# Mutational analysis of a minibinder against a Frankiaceae VOC domain

The target was a VOC (vicinal oxygen chelate) domain-containing protein from Frankiaceae, possibly one domain of a longer chain. Its site comprised β-strands bearing aromatic and aliphatic side chains, bordered by loops containing prolines and aspartates.

Target sequence: MLADAELIAFVPTVDLDRALNFYQGVLGLPLTEETPSAAVFQMDGTMLRVSAVREVVPQPFTTLGWRVEDIVDVVRWLTDRGARVNRYDGIDQDGLGIWTSPDGDRIVWFNDPDGHTLSVTQFSADPLAVNHVPE

The starting binder had 63 residues, forming two helices joined by a loop: NAAALAPPLYDMLFLYGYRRAERKRRRGEGGEEDEEADEFYAEMLAMMRKMMRRLREAMEREQ

Co-folded model of the target and the binder:
């Protein structure tokens, strides 16, 4: 039942216009509905509702994340559009801000305008392929 | 700032659990694990515990 249903994600903002400029203008998400109190973006398999609220308290974990096939292309595209990737003291990130795990998974982090942490993750080409590659 | 490190640390912990479960499925329940990868993640977890403790201490000083 729910496993086959489309997911709706909800993210609060204190400034809907600023959130629109980020989610549509920087992230390139397709806006499908806008009201005075919310903006709706339709992604493949997920609807994102960004709702205006009086106060936002960002949580100490990633609020939204995207799994991608090529994190380098995505990061370059995002930074060309004005995204600023996060860098963290004590985390070994490359020149694009990408951290790579021992298993070959790669993550980059950035913030939305309300301080929510967002991420993009590239799992190794195939988790089984990483563990099965002969040589 | 210690508070800023929480999101990447949680994401790294997720990957540890994900890859540990994947390795277990491949070798079967109770099979031998990848010792080198498990040692890396154990060291990472210990470092993250130290960082989280410092975060808690900083929050207590603010109160």
């Amino acid at each position: 039942m729910l496993a086959d249903a489309e997911l709706i994600a909800f993210v609060p903002t204190v400034d809907l216009d600023r959130a629109l400029n980020f989610y549509q203008g920087v992230l390139g998400l397709p806006l499908t509905e806008e009201t005075p109190s919310a903006a709706v973006f339709q992604m493949d398999g997920t609807m994102l509702r960004v709702s205006a609220v009086r106060e936002v308290v960002p949580q100490p974990f990633t609020t939204l994340g995207w799994r991608v096939e090529d994190i380098v292309d995505v990061v370059r595209w995002l930074t060309d559009r004005g995204a600023r990737v996060n860098r963290y003291d004590g985390i070994d990130q490359d020149g694009l801000g990408i951290w790579t795990s021992p298993d070959g998974d790669r993550i980059v982090w950035f913030n939305d305008p309300d301080g929510h942490t967002l991420s993009v993750t590239q799992f190794s080409a195939d988790p089984l392929a990483v563990n099965h590659v002969p040589e | 700032n210690a508070a800023a490190l929480a999101p990447p640390l949680y994401d790294m912990l997720f990957l540890y659990g994900y890859r540990r479960a994947e390795r277990k499925r491949r070798r079967g329940e109770g099979g031998e694990e990848d010792e080198e990868a498990d040692e890396f993640y154990a060291e990472m977890l210990a470092m993250m515990r130290k960082m989280m403790r410092r975060l808690r201490e900083a929050m207590e000083r603010e109160q």

Binding was never measured; all structures and outcomes were computed predictions. Each design added mutations to the best binder so far, termed the reference, which changed only where stated. All mutations were in the binder.

## The first helix and its flanking contacts

The first design was Pro7→Ser/Arg19→His. In the first helix, Pro7 had packed against target Pro60, Phe61 and Thr117, while Arg19 lay against target Asp103 and formed a salt bridge with Asp105. Of the two, reference and variant, the reference was predicted to bind far better. The variant could not be placed reliably. Serine offers little nonpolar surface, and histidine is shorter than arginine and mostly uncharged, so either could have been responsible.

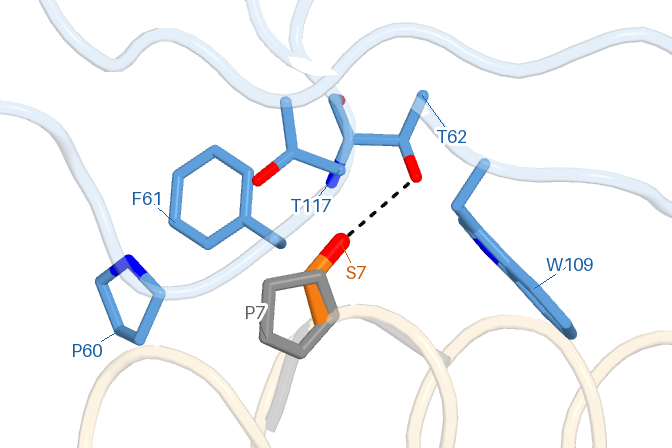
Pro7→Ser beside target Pro60, Phe61 and Thr117, with the old side chain gray, the new one orange and target residues blue. Each close-up shows one of several predicted models, with close polar atoms joined by dashes; only those that persist from model to model count as bonds in the text.

Pro8→Leu/Asp34→Ser altered a proline resting on target Tyr88, Ile91 and Trp109, and a loop residue with no lasting contact. In silico, the pair lowered affinity sharply. No dependable complex emerged, and the contacts offered no explanation, since leucine is chemically suited to such a nonpolar patch.

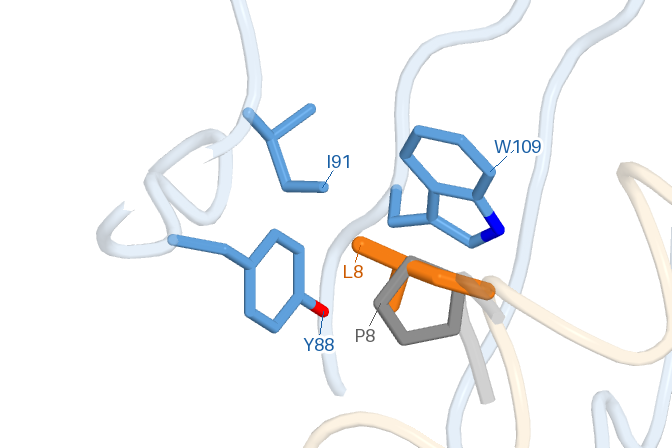
Pro8→Leu beside target Tyr88, Ile91 and Trp109.

Tyr18→Asn/Arg26→Tyr/Tyr41→Phe changed three peripheral contacts. Tyr18 had leaned on target Phe123, and Arg26 on target Leu128 and His132, hydrogen-bonding to the latter. Tyr41, in the second helix, had touched target Pro102 and hydrogen-bonded to Asp103. With these mutations in place, the binder was predicted to underperform the reference. None of the new residues kept a steady contact, so the cost may have been shared.

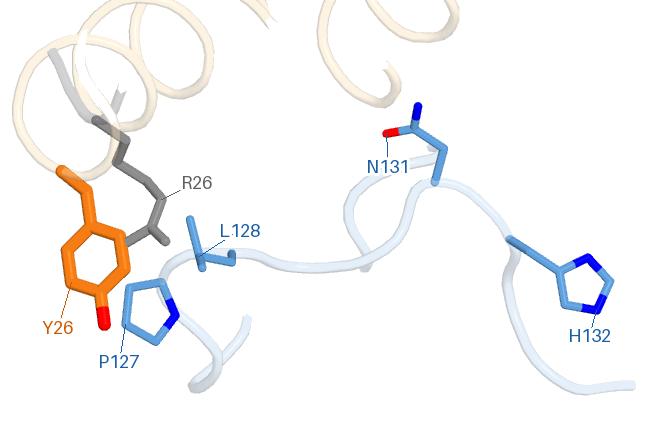
Arg26→Tyr near target Pro127, Leu128 and His132.

Pro8→Phe/Met12→Leu/Arg26→Ser revisited positions 8 and 26, and replaced a methionine lying on target Ile91 and Trp99. For this variant, the modelled interface bound far worse, and its geometry was uncertain. Phenylalanine may have crowded the patch, although the branched leucine or the loss of arginine could also have contributed.

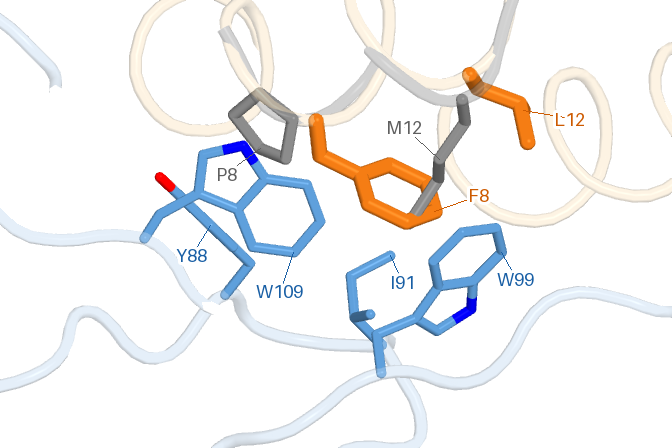
Pro8→Phe/Met12→Leu among target Tyr88, Ile91, Trp99 and Trp109.

Tyr18→Arg/Phe40→Asn removed aromatic rings that had contacted target Phe123 and, from the second helix, target Pro102. Predicted recognition of the target was essentially intact. Both replacements retained those contacts, suggesting that neither required a ring. Binder Arg26 meanwhile left target His132 for a salt bridge with Asp126.

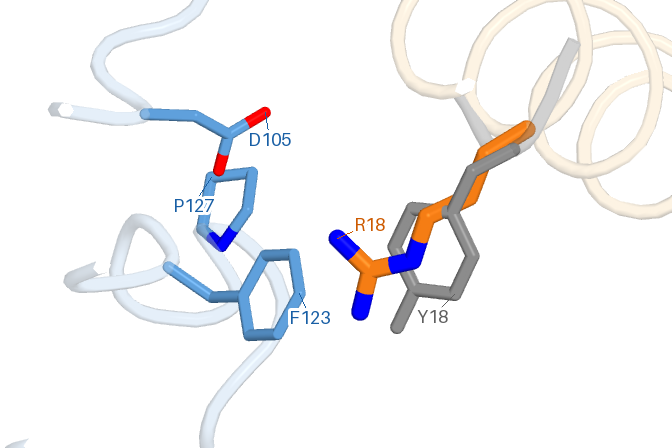
Tyr18→Arg near target Asp105, Phe123 and Pro127.

Pro7→Val/Pro8→Leu replaced both prolines, which had covered the target's Phe61 and Tyr88 patches, respectively. Introducing the pair gave much looser predicted binding. The binder found no well-defined position, and because both residues stayed nonpolar, no simple chemical mismatch was evident.

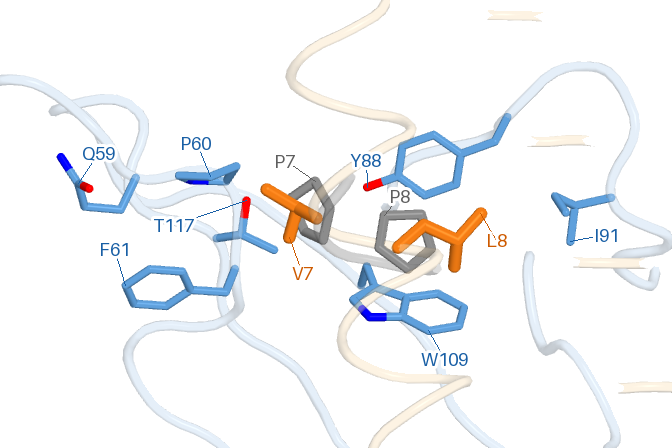
Pro7→Val/Pro8→Leu against target Pro60, Phe61, Tyr88 and Trp109.

Ala4→Ser/Leu15→Gly/Glu22→Asp lay along the first helix. Ala4 and Glu22 had only grazed target Tyr88 and Leu128, respectively, whereas Leu15 had nestled among target Trp99, Asp105, Ile107 and Phe123. Of the two binders, the reference was computed to be much the stronger. The variant had no trustworthy placement. Glycine was the likeliest cause, since it would both empty the pocket and destabilize the helix.

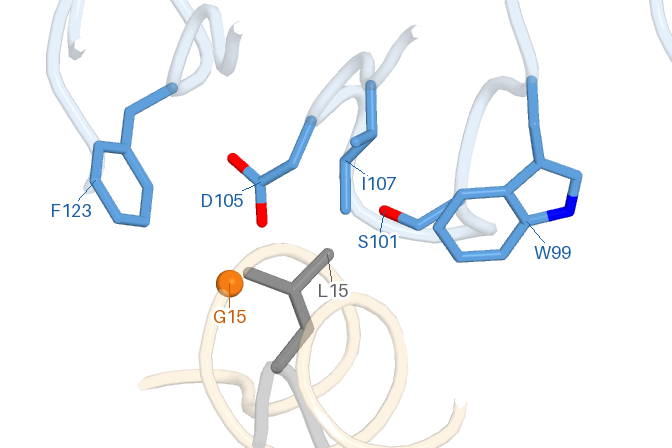
Leu15→Gly, laid onto the reference pose, with target Trp99, Asp105, Ile107 and Phe123.

## Both helices and the target's proline loops

Pro8→Leu/Asp34→Ser/Phe40→Asn combined mutations at the proline on the target's Tyr88 patch, the free loop aspartate and the ring on target Pro102. In silico, the combination raised affinity, and it became the reference.

The binder shifted, with Leu8 on target Tyr88 and Trp109. Asn40 hydrogen-bonded to the backbone of target Pro102 and to Asp103, while Ser34 remained free. Binder Phe14, Glu43 and Met44 gained contacts with target Phe123, Pro102 and Trp99, respectively, although Arg26 left target His132. Only Asn40 distinguished this design from the unsuccessful Pro8→Leu/Asp34→Ser, so its amide probably anchored the new arrangement. The benefit appeared to depend on context, since Asn40 had brought no net gain alongside Arg18.

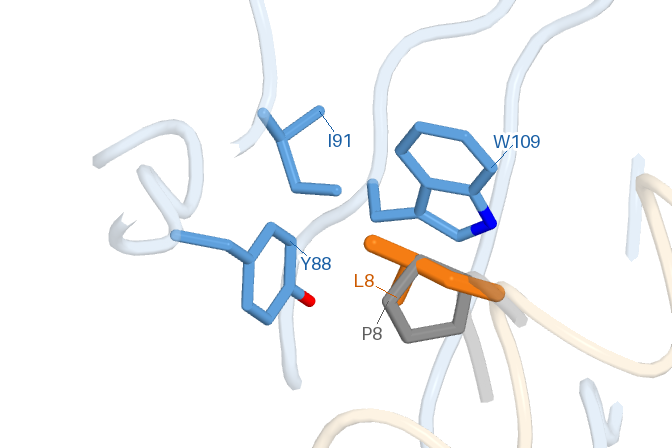
Pro8→Leu with target Tyr88, Ile91 and Trp109.

Asp11→Glu/Arg19→Gln/Glu22→Gln addressed polar residues of the first helix. Asp11 had hydrogen-bonded to target Thr62 and Trp109. Arg19 had by now formed salt bridges with target Asp105 and Asp126 and hydrogen bonds with Ser124, while Glu22 sat near the like-charged Asp126. So mutated, the binder fell far short of the reference in predicted binding and could not be docked with confidence. Glutamate may have overreached its partners, and neutral glutamine could not replace the arginine's salt bridges.

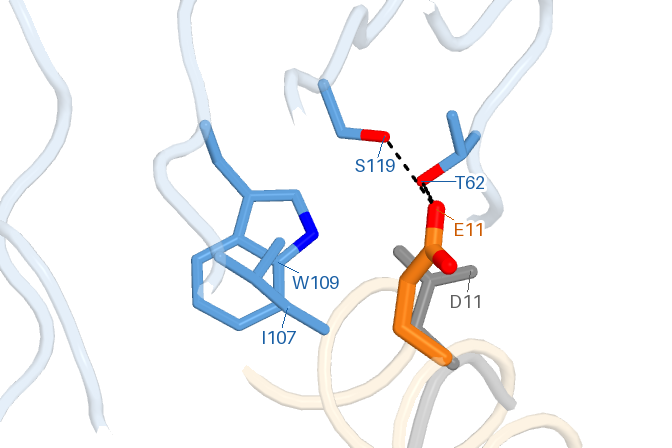
Asp11→Glu near target Thr62, Trp109 and Ser119.

Pro7→Val/Tyr41→Leu/Met47→Ile changed the proline on target Pro60, Phe61 and Thr117, a tyrosine now out of contact, and a second-helix methionine skimming target Trp99 and Pro102. For this variant, the interface was predicted to bind better, making it the new reference.

Val7 kept the proline's partners, Ile47 settled on target Pro102, and Leu41 stayed clear. Binder Ala4, Asp11 and Met44 also packed against target Tyr88, Trp109 and Ser101, respectively. Closer nonpolar packing was a plausible explanation, though no single mutation could be credited. Val7 and Leu8, previously unfavorable together, were thus accommodated in a background containing Asn40.

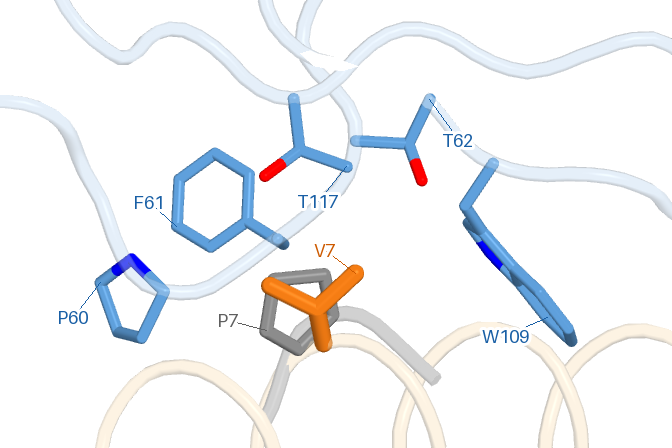
Pro7→Val against target Pro60, Phe61 and Thr117.

Leu8→Ile/Asp11→Arg altered the leucine on target Tyr88, Ile91 and Trp109 and the aspartate bonded to target Thr62 and Trp109. Modelled recognition was far poorer, with no reliable binding mode. Arginine is much longer than aspartate and cannot accept a hydrogen bond from tryptophan, which made it the likelier cause, although isoleucine's branching may also have mattered.

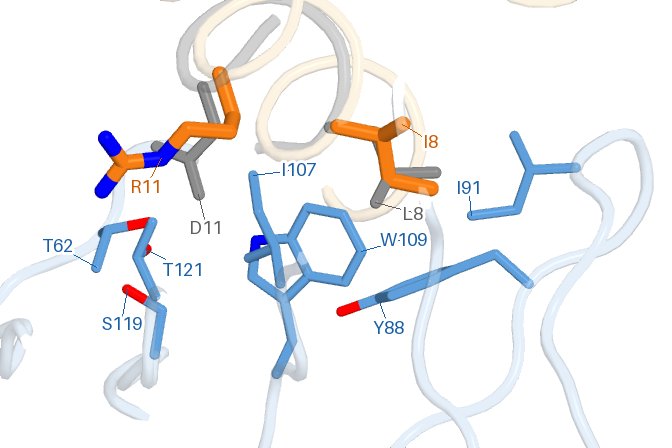
Leu8→Ile/Asp11→Arg among target Thr62, Tyr88, Ile91 and Trp109.

## The rim and the central pocket

Ala6→Leu/Glu33→Val changed an alanine that just brushed target Pro60 and a loop glutamate without a stable partner. Introducing them gave tighter predicted binding, and this design became the reference. Leu6 packed on target Pro60, Val33 reached target Leu128, and binder Arg23 regained its starting salt bridge with target Asp103. Added nonpolar contact at either end of the site probably helped, as might the removal of a negative charge near an acidic surface.

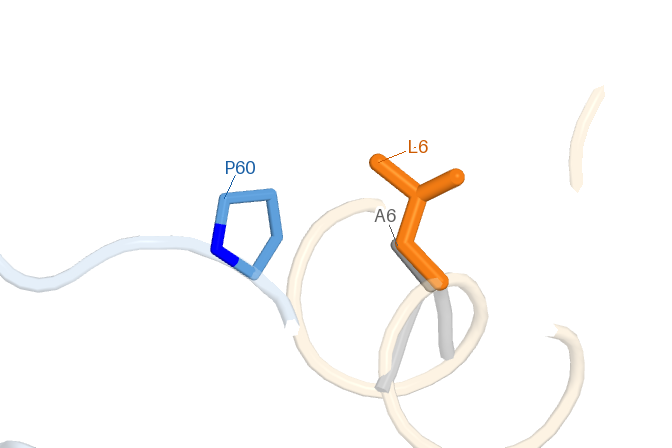
Ala6→Leu beside target Pro60.

Tyr18→Arg/Met48→Val/Arg49→Leu replaced the ring on target Phe123 and two second-helix residues that did not engage the target. Neither variant nor reference was clearly the better predicted binder. Arg18 stayed on Phe123 and added a salt bridge to target Asp105, while Val48 and Leu49 remained uninvolved. Binder Arg19 took over the bridge to target Asp103 from Arg23, and Met44 left target Ser101, so gains and losses may have cancelled.

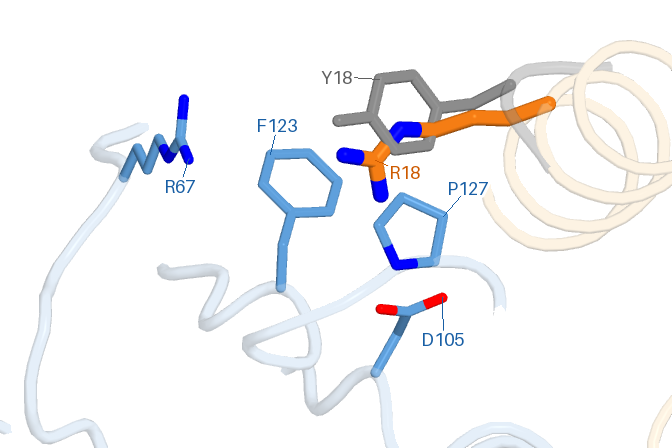
Tyr18→Arg near target Arg67, Asp105 and Phe123.

Tyr18→Arg/Glu22→Gln paired the same replacement over target Phe123 with a mutation of the glutamate near target Asp126. In silico, affinity was about unchanged. Gln22 removed one like-charge pairing, but Arg18, still on Phe123, created another with target Arg67. The effects may have offset each other, or both may have been small.

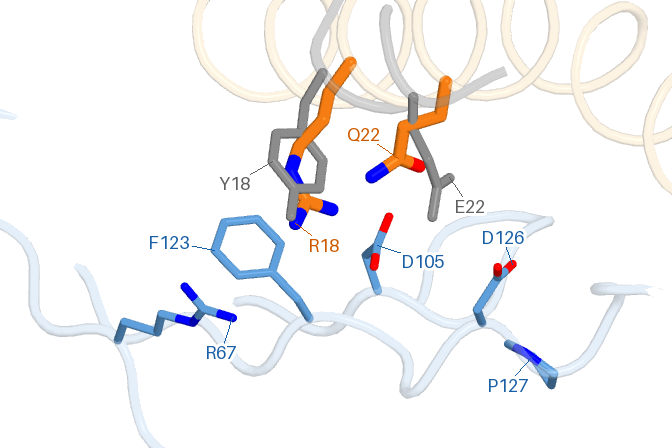
Tyr18→Arg/Glu22→Gln near target Arg67, Phe123 and Asp126.

Arg23→Tyr/Glu43→Tyr/Met51→Ile changed the arginine paired with target Asp103 and second-helix residues resting on target Pro102 and Ile91, respectively. With these in place, the binder underperformed the reference in the prediction. Tyr23 replaced the salt bridge with a hydrogen bond and packing, Tyr43 stayed on Pro102, and Ile51 scarcely reached Ile91. Binder Met12 and Arg54 gained packing on target Ile91 and Asp89, but Met44 and Ile47 lost target Ser101 and Pro102. The lost charge and a less well-seated second helix were both possible causes.

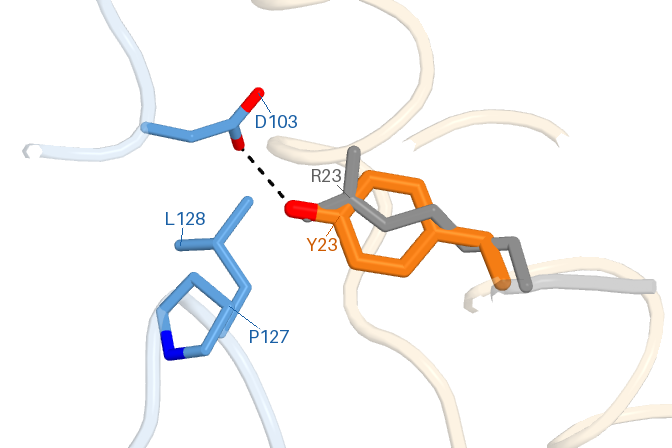
Arg23→Tyr near target Asp103, Pro127 and Leu128.

Leu15→Ile/Glu32→Asn/Arg54→His altered the central pocket leucine, a free loop residue and a second-helix arginine hydrogen-bonded to the backbone of target Asp89. For this variant, the computed interface bound worse. Ile15 retained target Asp105, Ile107 and Phe123 but lost Trp99. Neither His54 nor Asn32 held a contact, and binder Met44 left target Ser101. Isoleucine's shape probably filled the pocket less well, though the missing hydrogen bond could also have counted.

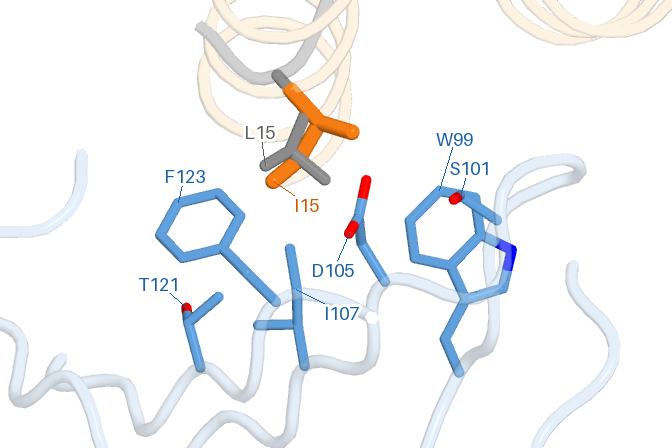
Leu15→Ile among target Trp99, Asp105, Ile107 and Phe123.

## Requirements of the site

The best design carried Ala6→Leu/Pro7→Val/Pro8→Leu/Glu33→Val/Asp34→Ser/Phe40→Asn/Tyr41→Leu/Met47→Ile. Its interface was modelled with confidence, and it was predicted to bind far better than the starting binder.

Its sequence was: NAAALLVLLYDMLFLYGYRRAERKRRRGEGGEVSEEADENLAEMLAIMRKMMRRLREAMEREQ

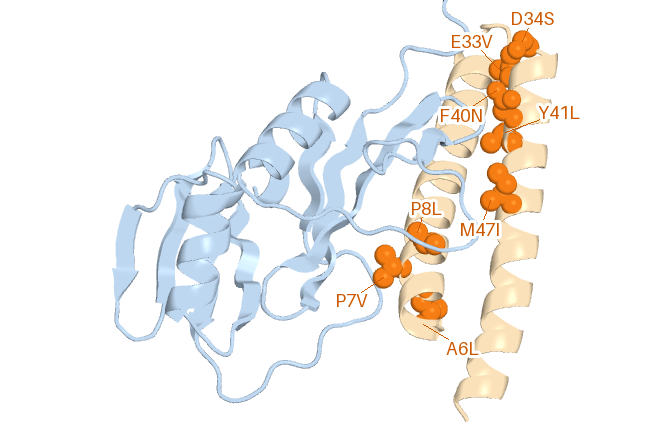
The whole final complex, with the target pale blue, the binder pale orange and side chains differing from the start as orange spheres.

Since mutations were always made in groups, most preferences remained inferences. The predictions favored aliphatic residues at binder positions 6 to 8, covering target Pro60, Phe61, Tyr88 and Trp109, and leucine at 15 in the pocket between target Trp99 and Phe123. In the best design, Val7 also formed a backbone hydrogen bond with target Pro60, which proline, lacking an amide hydrogen, could not have donated.

Among polar residues, they favored a short hydrogen-bond acceptor, Asp11, for target Thr62 and Trp109, and arginines at binder positions 19, 23 and 26 facing target Asp105, Asp103 and Asp126. On the second helix, they favored Asn40 bonded to the target's Pro102–Asp103 loop, supported by nonpolar Met44, Ile47 and Met51. Binder Val33 extended the interface to target Leu128, and position 18 accepted tyrosine or arginine.

The predictions argued against designs that lengthened binder residue 11, shrank or reshaped residue 15, neutralized the interface arginines, or replaced Pro7 or Pro8 without Asn40 in place.